# An antibody Fv against endoribonuclease YbeY

The target is endoribonuclease YbeY from Candidatus Amesbacteria, and the binder is an antibody Fv.

Target sequence: MINTVIINELGYKVDRDGLLAAVEETIRSKGVKERTEIVISLVDEAEMKKLHKQYMETDETTDVLSFPLEFDRVYPDGITRLGDIAVCVPVAERQARENGRSIQEEINFLVRHGAMHLLGVHHE

Starting design: VH: QVQLQESGPGLVKPSQTLSLTCSFSGFSSKRTLGILGWIRQPSGKGLEWLAYIYSNDNKRYNPSLKSRLTISKDTSKNQVSLKITSVTAADTAVYFCARLALGRLDYWGQGTLVTVSS VL: DIQMTQSTSSLSASVGDRVTITCRASQRISYYLAWYQQKPGKAVKLLIYYTSLLQSGVPSRFSGSGSGTDYTLTISSLQQEDFATYFCQQAYDDSLTFGQGTKLEIK

Predicted complex (target, then binder):
Amino acid sequence: MINTVIINELGYKVDRDGLLAAVEETIRSKGVKERTEIVISLVDEAEMKKLHKQYMETDETTDVLSFPLEFDRVYPDGITRLGDIAVCVPVAERQARENGRSIQEEINFLVRHGAMHLLGVHHE
Amino acid sequence: QVQLQESGPGLVKPSQTLSLTCSFSGFSSKRTLGILGWIRQPSGKGLEWLAYIYSNDNKRYNPSLKSRLTISKDTSKNQVSLKITSVTAADTAVYFCARLALGRLDYWGQGTLVTVSS
Amino acid sequence: DIQMTQSTSSLSASVGDRVTITCRASQRISYYLAWYQQKPGKAVKLLIYYTSLLQSGVPSRFSGSGSGTDYTLTISSLQQEDFATYFCQQAYDDSLTFGQGTKLEIK
Repeated sequence: MINTVIINELGYKVDRDGLLAAVEETIRSKGVKERTEIVISLVDEAEMKKLHKQYMETDETTDVLSFPLEFDRVYPDGITRLGDIAVCVPVAERQARENGRSIQEEINFLVRHGAMHLLGVHHE
Repeated sequence: QVQLQESGPGLVKPSQTLSLTCSFSGFSSKRTLGILGWIRQPSGKGLEWLAYIYSNDNKRYNPSLKSRLTISKDTSKNQVSLKITSVTAADTAVYFCARLALGRLDYWGQGTLVTVSS
Repeated sequence: DIQMTQSTSSLSASVGDRVTITCRASQRISYYLAWYQQKPGKAVKLLIYYTSLLQSGVPSRFSGSGSGTDYTLTISSLQQEDFATYFCQQAYDDSLTFGQGTKLEIK
């Protein structure tokens, strides 16, 4: 079972089923069989800049940022907590236009990238 | 099986430096962005955050105590240390370490009492 | 500096009661609000993070809500093991600032 929590305080229009499918596909493609949990936050540029400064010591805005916990350890309740993914929706909107694809396709792409990073596939 | 164990001197004299160590296991400091934060609690009082450190060695300190605090890590030993200089009786407290996650401290040690007294 | 205020320092209740504990921030903190439980002789336990997300292993009778500056922790049906001190904590800035705590006592 994969528990994906989506935080969308600003009310961005997203296909939640698409996000959940993107996460599940990524986790299963890496052979993860245990029960897992991931948190996805949909944030604006100001919040992404703050997160980036807080954790990376730069105030750059980026499209996605990952906060890994652990992927090969199980908590006492039987759940492996992979960590958090923050997606900057305004940056994704600009990238979607530049790449000639829908905003939802771009967000799903960034979420897959973030999930791979939590699983230890590093591209940053 | 995240495990956190604080270690400290028990008793420290005023004006000396208080040194604390947190030993951790059950998670990888190489794969976790956040490692640990330090929190203290004077008897009968609330919780006060002191400092935290990330795996990339980024550090944050409580601004009111920053000039007296040093946090460091030794990843080869799975340890994070905190030093507090020029201690007074006001530094008497139970000291906790806790695992740092984004915006929260998701697993805490049991704490170690440090008394500052002549 | 962001200050967190728990205006009630002590609250008495009976098993089975619905209990609400409040926390107020000195400025907007978005969803960066966590709740902790402390019992004598036990490790501090994270209950709620991001305002309303239940930490794994925490009973579903605990819930969190709020926005802007006003946040609440609710225990829907109080159990004997819930008598403890509860702290809120913000993480909107670089600091981790706790409220003063609310002690929940048996009536």

All structures and outcomes here are computed predictions about the interface, untested by experiment. The prefixes H: and L: mark the binder's heavy and light chains, and unprefixed residues belong to the target. Numbering is sequential along each chain.

In the starting design, H:Leu33 and H:Leu102 rest against the target's aromatic pair, Tyr55 and Phe67, while H:Arg104 forms a salt bridge with Asp84. CDR-H2 hydrogen-bonds to the helical stretch from Lys53 to Tyr55. The light chain covers the strand residues Val5, Ile7 and Val39 and reaches Glu47 and Lys50. Each design is made from, and compared with, the best design so far.

## Design 1

H:Tyr52→Phe/H:Asn56→Asp greatly underperforms the starting design in silico. Phenylalanine lacks the hydroxyl that H:Tyr52 offers Gln54, and aspartate cannot donate a hydrogen bond to the Tyr55 backbone as H:Asn56 can. Either loss may matter, but the variant has no reliable modelled position in which to check.

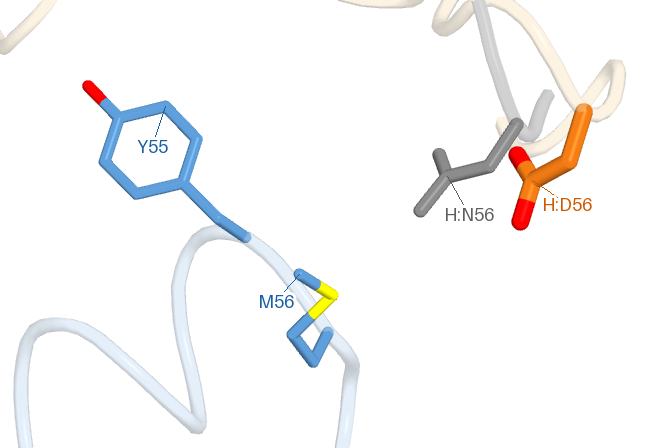
H:Asn56→Asp is overlaid on the earlier pose near Tyr55 and Met56, with the old side chain gray, the new one orange and target residues blue. These views use one predicted model apiece and draw its polar contacts as dashes; some don't hold up in repeat predictions, and the text doesn't count them.

## Design 2

H:Arg99→Lys/H:Asp106→Phe underperforms by a wide margin, and its placement is uncertain. The shorter lysine may miss the hydrogen bond from H:Arg99 to Tyr75. H:Asp106 only grazes Leu69 and Tyr75, but exchanging its charge for a bulky ring could disturb the base of CDR-H3.

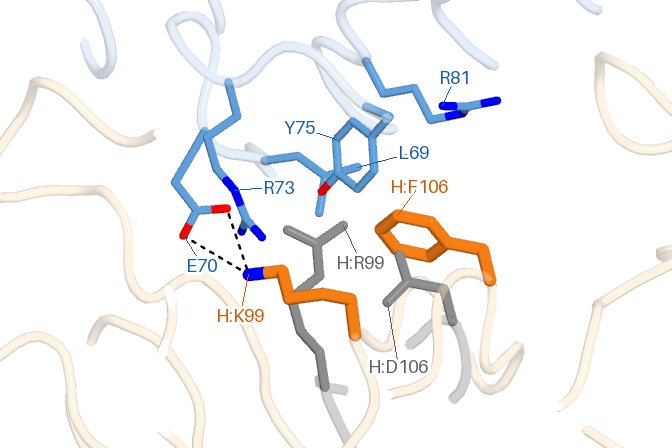
H:Arg99→Lys/H:Asp106→Phe is shown with Leu69, Glu70, Arg73 and Tyr75.

## Design 3

With H:Arg99→Lys/L:Ser56→Lys, the design underperforms severely. The original residues hydrogen-bond to Tyr75 and Arg81 respectively, and a lysine beside Arg81 might be repelled. No dependable complex emerges, so this remains an inference.

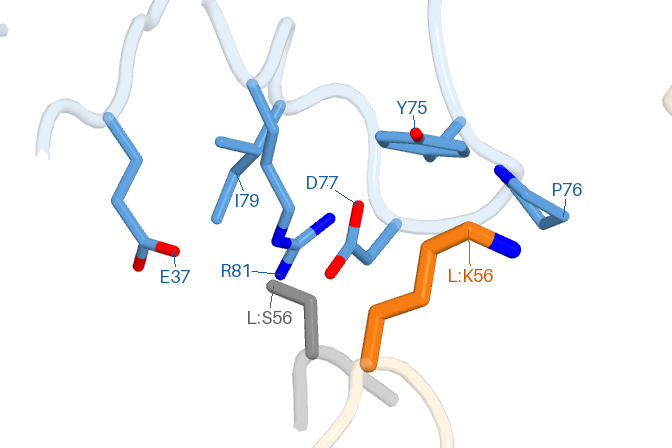
L:Ser56→Lys is shown with Tyr75, Pro76, Asp77 and Arg81.

## Design 4

H:Arg99→His/L:Tyr31→Trp underperforms, leaving the starting design in place. H:His99 lies against Phe71 instead of bonding to Tyr75. L:Trp31 still touches Glu9 but loses tyrosine's contact with Ile7 and its hydrogen bond to Ser41. Contacts elsewhere shift in both directions, and the gains apparently fail to make up for the losses.

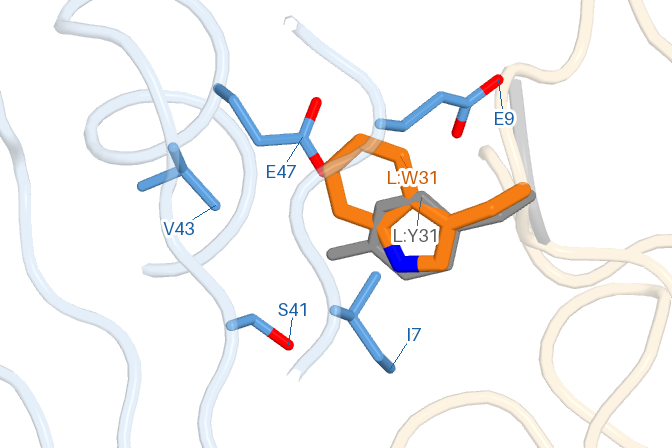
L:Tyr31→Trp is shown with Ile7, Glu9, Ser41 and Glu47.

## Design 5

H:Tyr107→Lys/L:Ser56→Gly greatly outperforms the starting design in silico, and both substitutions are carried forward. The local contacts do not explain this well. L:Gly56 gives up serine's hydrogen bond to Arg81 and merely brushes that loop. H:Lys107, replacing a tyrosine with no steady contact, sits near the like-charged Arg73.

Elsewhere, H:Val2 meets Glu70, H:Ile35 replaces H:Leu33 against Tyr55, and H:Tyr54 bonds to the Gln54 backbone, while H:Thr32 leaves Leu69 and H:Asn56 loses its bond to Tyr55. Glycine's small size may let the Fv settle differently, though neither substitution is tested alone.

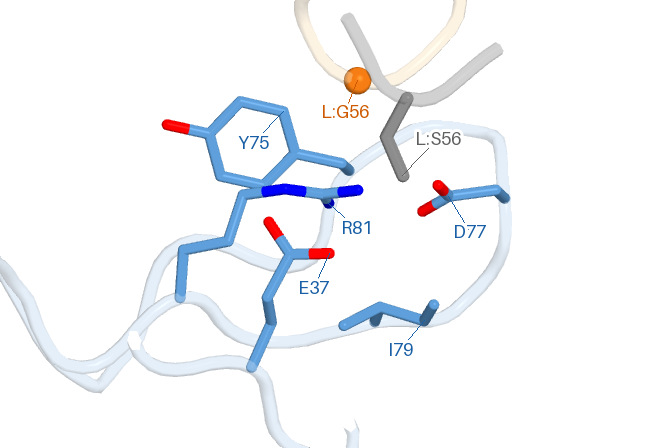
L:Ser56→Gly is shown with Tyr75, Asp77 and Arg81.

## Design 6

L:Gly56→Ser/L:Asp94→Ala substantially underperforms design 5, now the best design so far. Serine regains its hydrogen bond to Arg81 and leans on Tyr75, and L:Ala94 touches Gln54 as the aspartate does. However, design 5's salt bridge from H:Arg99 to Glu70 disappears, as does the packing of L:Tyr31 against Glu47. A local bond may thus come at the expense of the wider fit.

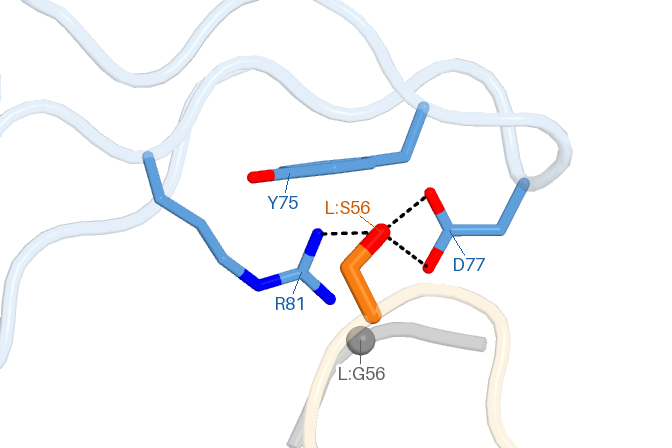
L:Gly56→Ser is shown with Tyr75, Asp77 and Arg81.

## Design 7

L:Tyr31→Ser/L:Asp94→Pro underperforms heavily and cannot be placed with confidence. In design 5, L:Tyr31 lies against Ile7, Glu9 and Glu47 and hydrogen-bonds to Ser41 and Glu47. Serine is probably too short to span that surface. Proline may also bend CDR-L3 where L:Asp94 meets Gln54.

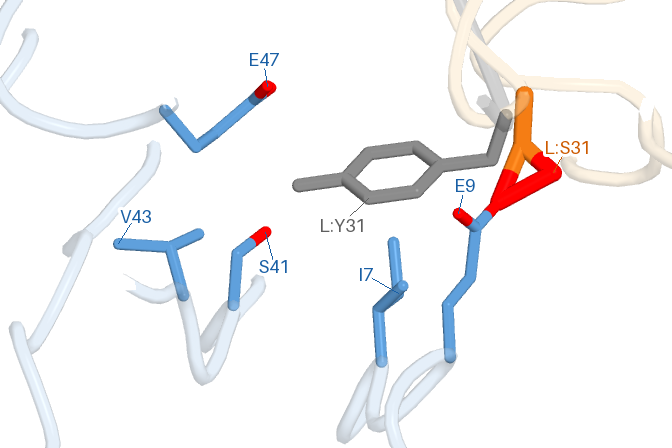
L:Tyr31→Ser is shown with Ile7, Glu9, Ser41 and Glu47.

## Design 8

The design carrying H:Tyr54→Arg/H:Leu102→Asn greatly underperforms. H:Tyr54 combines ring packing with hydrogen bonds to Glu57 and the Gln54 backbone, a fit that flexible arginine may not reproduce. H:Leu102 covers Tyr55 and Phe67, where a polar amide is likely costly to bury. The new contacts remain unresolved.

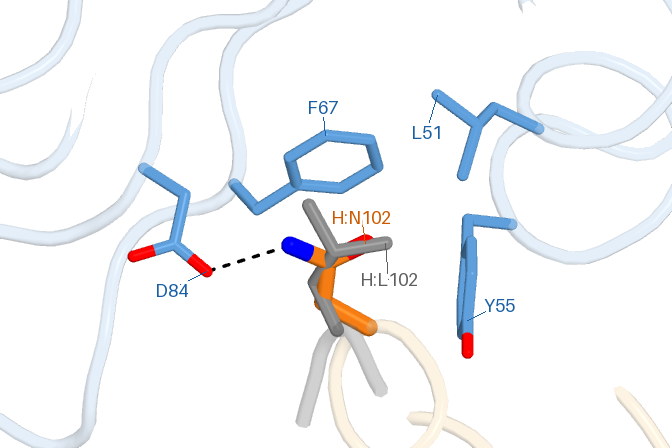
H:Leu102→Asn is shown with Leu51, Tyr55, Phe67 and Asp84.

## Design 9

L:Gly56→Ser/L:Leu96→Pro underperforms by a large margin, with no trustworthy arrangement on the target. Both original residues make only glancing contact, L:Leu96 with Gln54, so lost contacts explain little. Proline could distort CDR-L3, or serine could undo the seating of design 5.

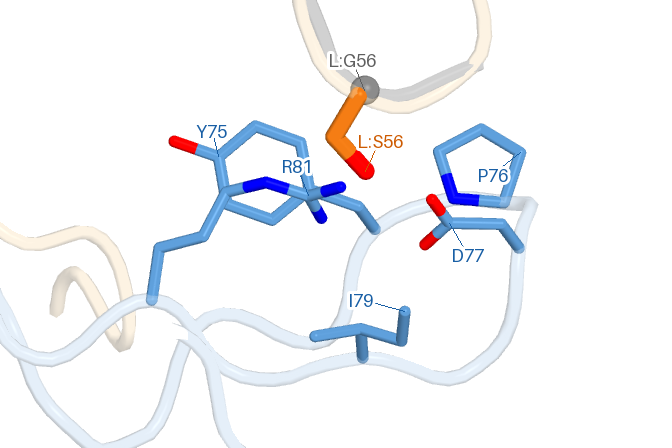
L:Gly56→Ser is overlaid on the earlier pose near Tyr75, Pro76, Asp77 and Arg81.

## Design 10

H:Asn56→Met/H:Arg60→Lys sharply underperforms in silico. H:Asn56 only skims the target's Met56, whereas H:Arg60 pairs with Glu57 and hydrogen-bonds to the Lys53 backbone. Lysine keeps the charge but may not reach both partners as the broad guanidinium group does. The complex is too uncertain to confirm this or to clear the new methionine.

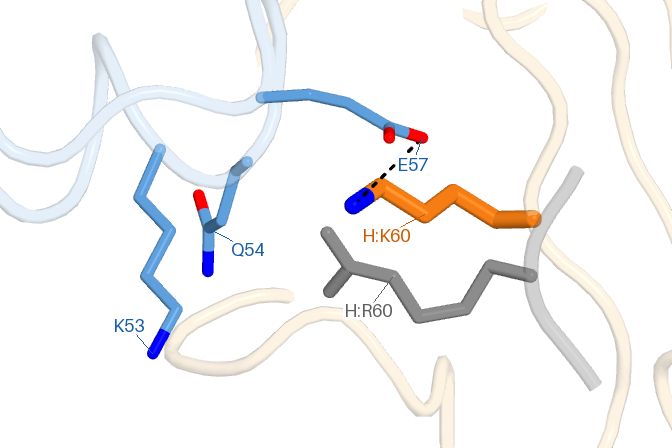
H:Arg60→Lys is shown with Lys53, Gln54 and Glu57.

## Design 11

With H:Arg31→Glu/L:Gly56→Ser, the Fv greatly underperforms and finds no well-defined position. H:Arg31 touches Val121 in design 5, and reversing its charge may be unfavorable near the loop bearing Glu70. The return of serine could also contribute.

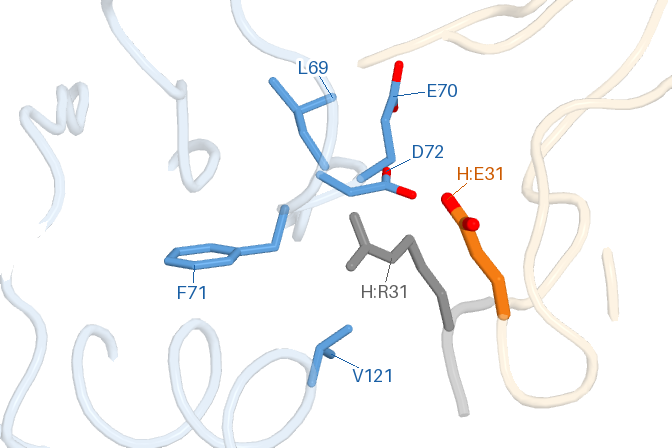
H:Arg31→Glu is overlaid on the earlier pose near Glu70, Phe71, Asp72 and Val121.

## Design 12

H:Lys30→Asn/L:Leu53→Ile underperforms severely, and design 5 remains the best so far. H:Lys30 has no lasting target contact, and L:Leu53 rests on Val5. Isoleucine's branching might fit that strand poorly, but with no reliable complex, the contacts leave so large a drop unexplained.

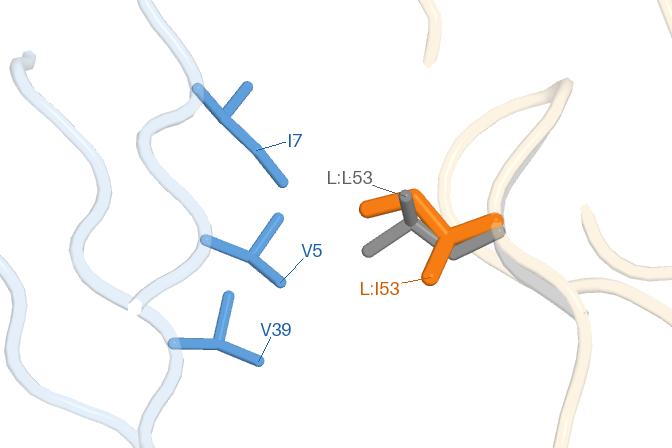
L:Leu53→Ile is overlaid on the earlier pose near Val5, Ile7 and Val39.

## Design 13

H:Leu102→Ile/L:Ala91→Ser outperforms design 5 in silico, and both substitutions are kept. H:Ile102 retains Tyr55 and Phe67 but no longer presses on the charged Asp84. L:Ser91 forms a hydrogen bond through its backbone to Gln54, which the alanine only grazes, and H:Thr32 regains Leu69. Better-matched hydrophobic packing, the added bond or both may account for the gain.

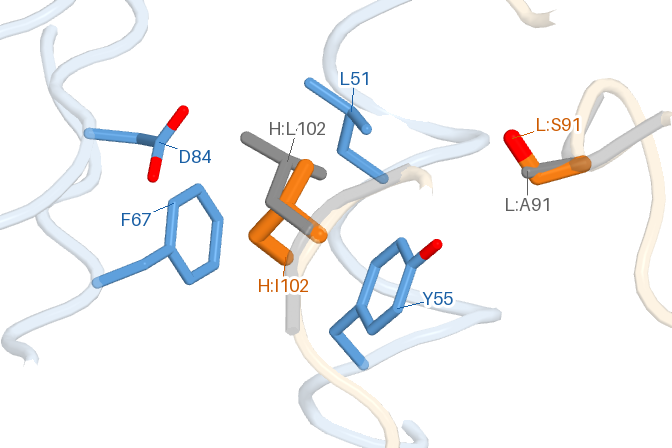
H:Leu102→Ile/L:Ala91→Ser is shown with Leu51, Tyr55, Phe67 and Asp84.

## Design 14

H:Thr32→Val/L:Ser91→Gln greatly underperforms design 13, the best design so far. Although similar to threonine in size, H:Val32 loses Leu69, suggesting that the hydroxyl helps position CDR-H1. L:Gln91 exchanges the backbone bond to Gln54 for a hydrogen bond to Tyr55, and its longer side chain may crowd this closely packed region.

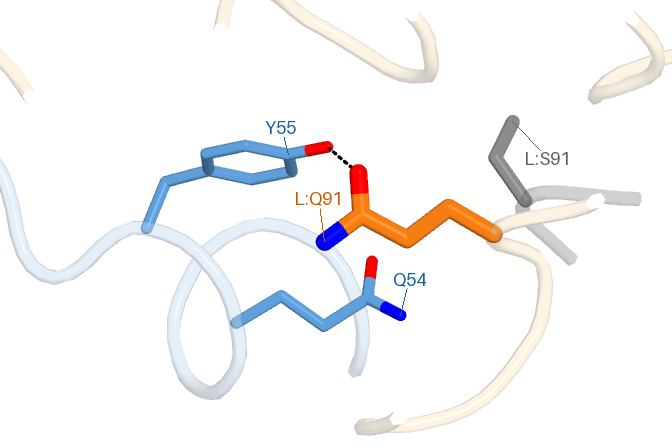
L:Ser91→Gln is shown with Gln54 and Tyr55.

## Design 15

H:Arg31→Glu/H:Ile102→Phe underperforms by a wide margin, leaving the binding geometry undetermined. H:Arg31 lies against Phe71 in design 13, and glutamate is a poorer partner for an aromatic face. Phenylalanine is hydrophobic like H:Ile102 but may be too large for the space beside Tyr55 and Phe67.

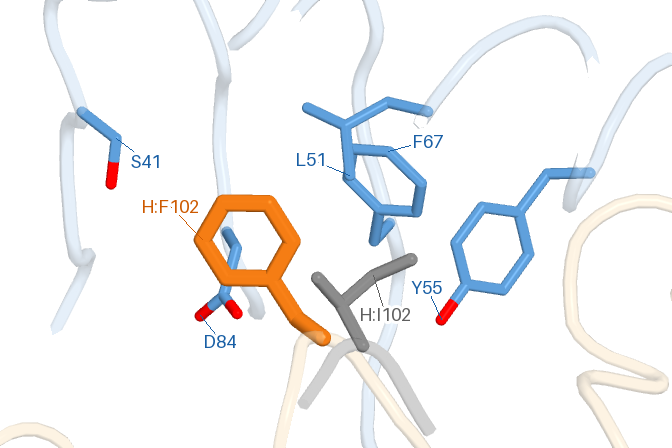
H:Ile102→Phe is shown with Leu51, Tyr55, Phe67 and Asp84.

## Design 16

The design with H:Gly26→Lys/H:Ala101→Trp underperforms heavily and yields no convincing complex. H:Gly26 lightly touches Glu70, and H:Ala101 brushes Tyr55 and Leu69. Light contact need not mean spare room: tryptophan may clash, and lysine may disturb a backbone shape that suits glycine.

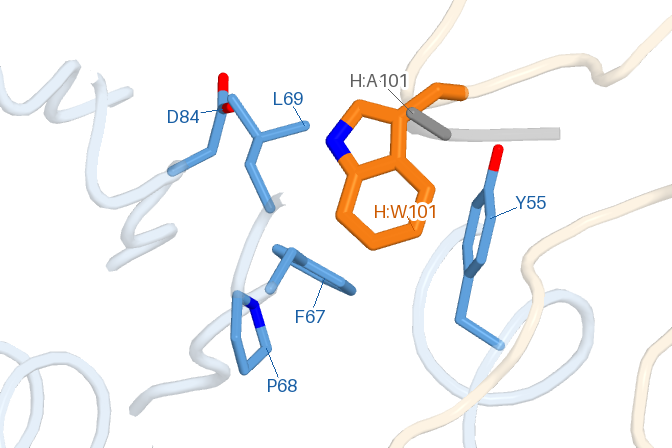
H:Ala101→Trp is shown with Tyr55, Phe67, Pro68 and Leu69.

## What the target asks of a binder

Design 13 is the best overall and greatly outperforms the starting design in silico. It carries H:Leu102→Ile/H:Tyr107→Lys/L:Ser56→Gly/L:Ala91→Ser, and its interface is predicted with confidence.

Final design: VH: QVQLQESGPGLVKPSQTLSLTCSFSGFSSKRTLGILGWIRQPSGKGLEWLAYIYSNDNKRYNPSLKSRLTISKDTSKNQVSLKITSVTAADTAVYFCARLAIGRLDKWGQGTLVTVSS VL: DIQMTQSTSSLSASVGDRVTITCRASQRISYYLAWYQQKPGKAVKLLIYYTSLLQGGVPSRFSGSGSGTDYTLTISSLQQEDFATYFCQQSYDDSLTFGQGTKLEIK

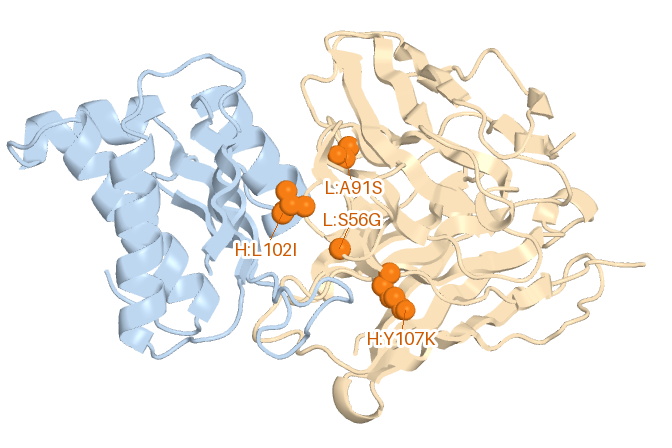
The final complex is shown with the target pale blue, the binder pale orange and the side chains that differ from the start as orange spheres.

The predictions favor medium-sized aliphatic side chains over the target's aromatic pair. H:Leu33 and H:Ile102 cover Tyr55 and Phe67, with H:Ile35 and H:Leu100 also against Tyr55. Around this core, they favor arginines facing acids: H:Arg60 with Glu57, H:Arg99 with Glu70 and H:Arg104 with Asp84.

Tyrosines suit the mixed surfaces, where they both pack and hydrogen-bond: H:Tyr54 at Glu57, L:Tyr31 and L:Tyr32 at Glu47, and L:Tyr50 across Ile7, Val39 and Asp84. Small residues are favored at L:Gly56, beside the loop bearing Arg81, and at L:Ser91, whose backbone meets Gln54.

The predictions disfavor polar or aromatic replacements for H:Ile102, bulk at H:Ala101, an acid at H:Arg31, proline at L:Asp94 or L:Leu96, and replacing the interface arginines and tyrosines that were varied. Because the substitutions come in pairs, each of these single-position preferences remains an inference.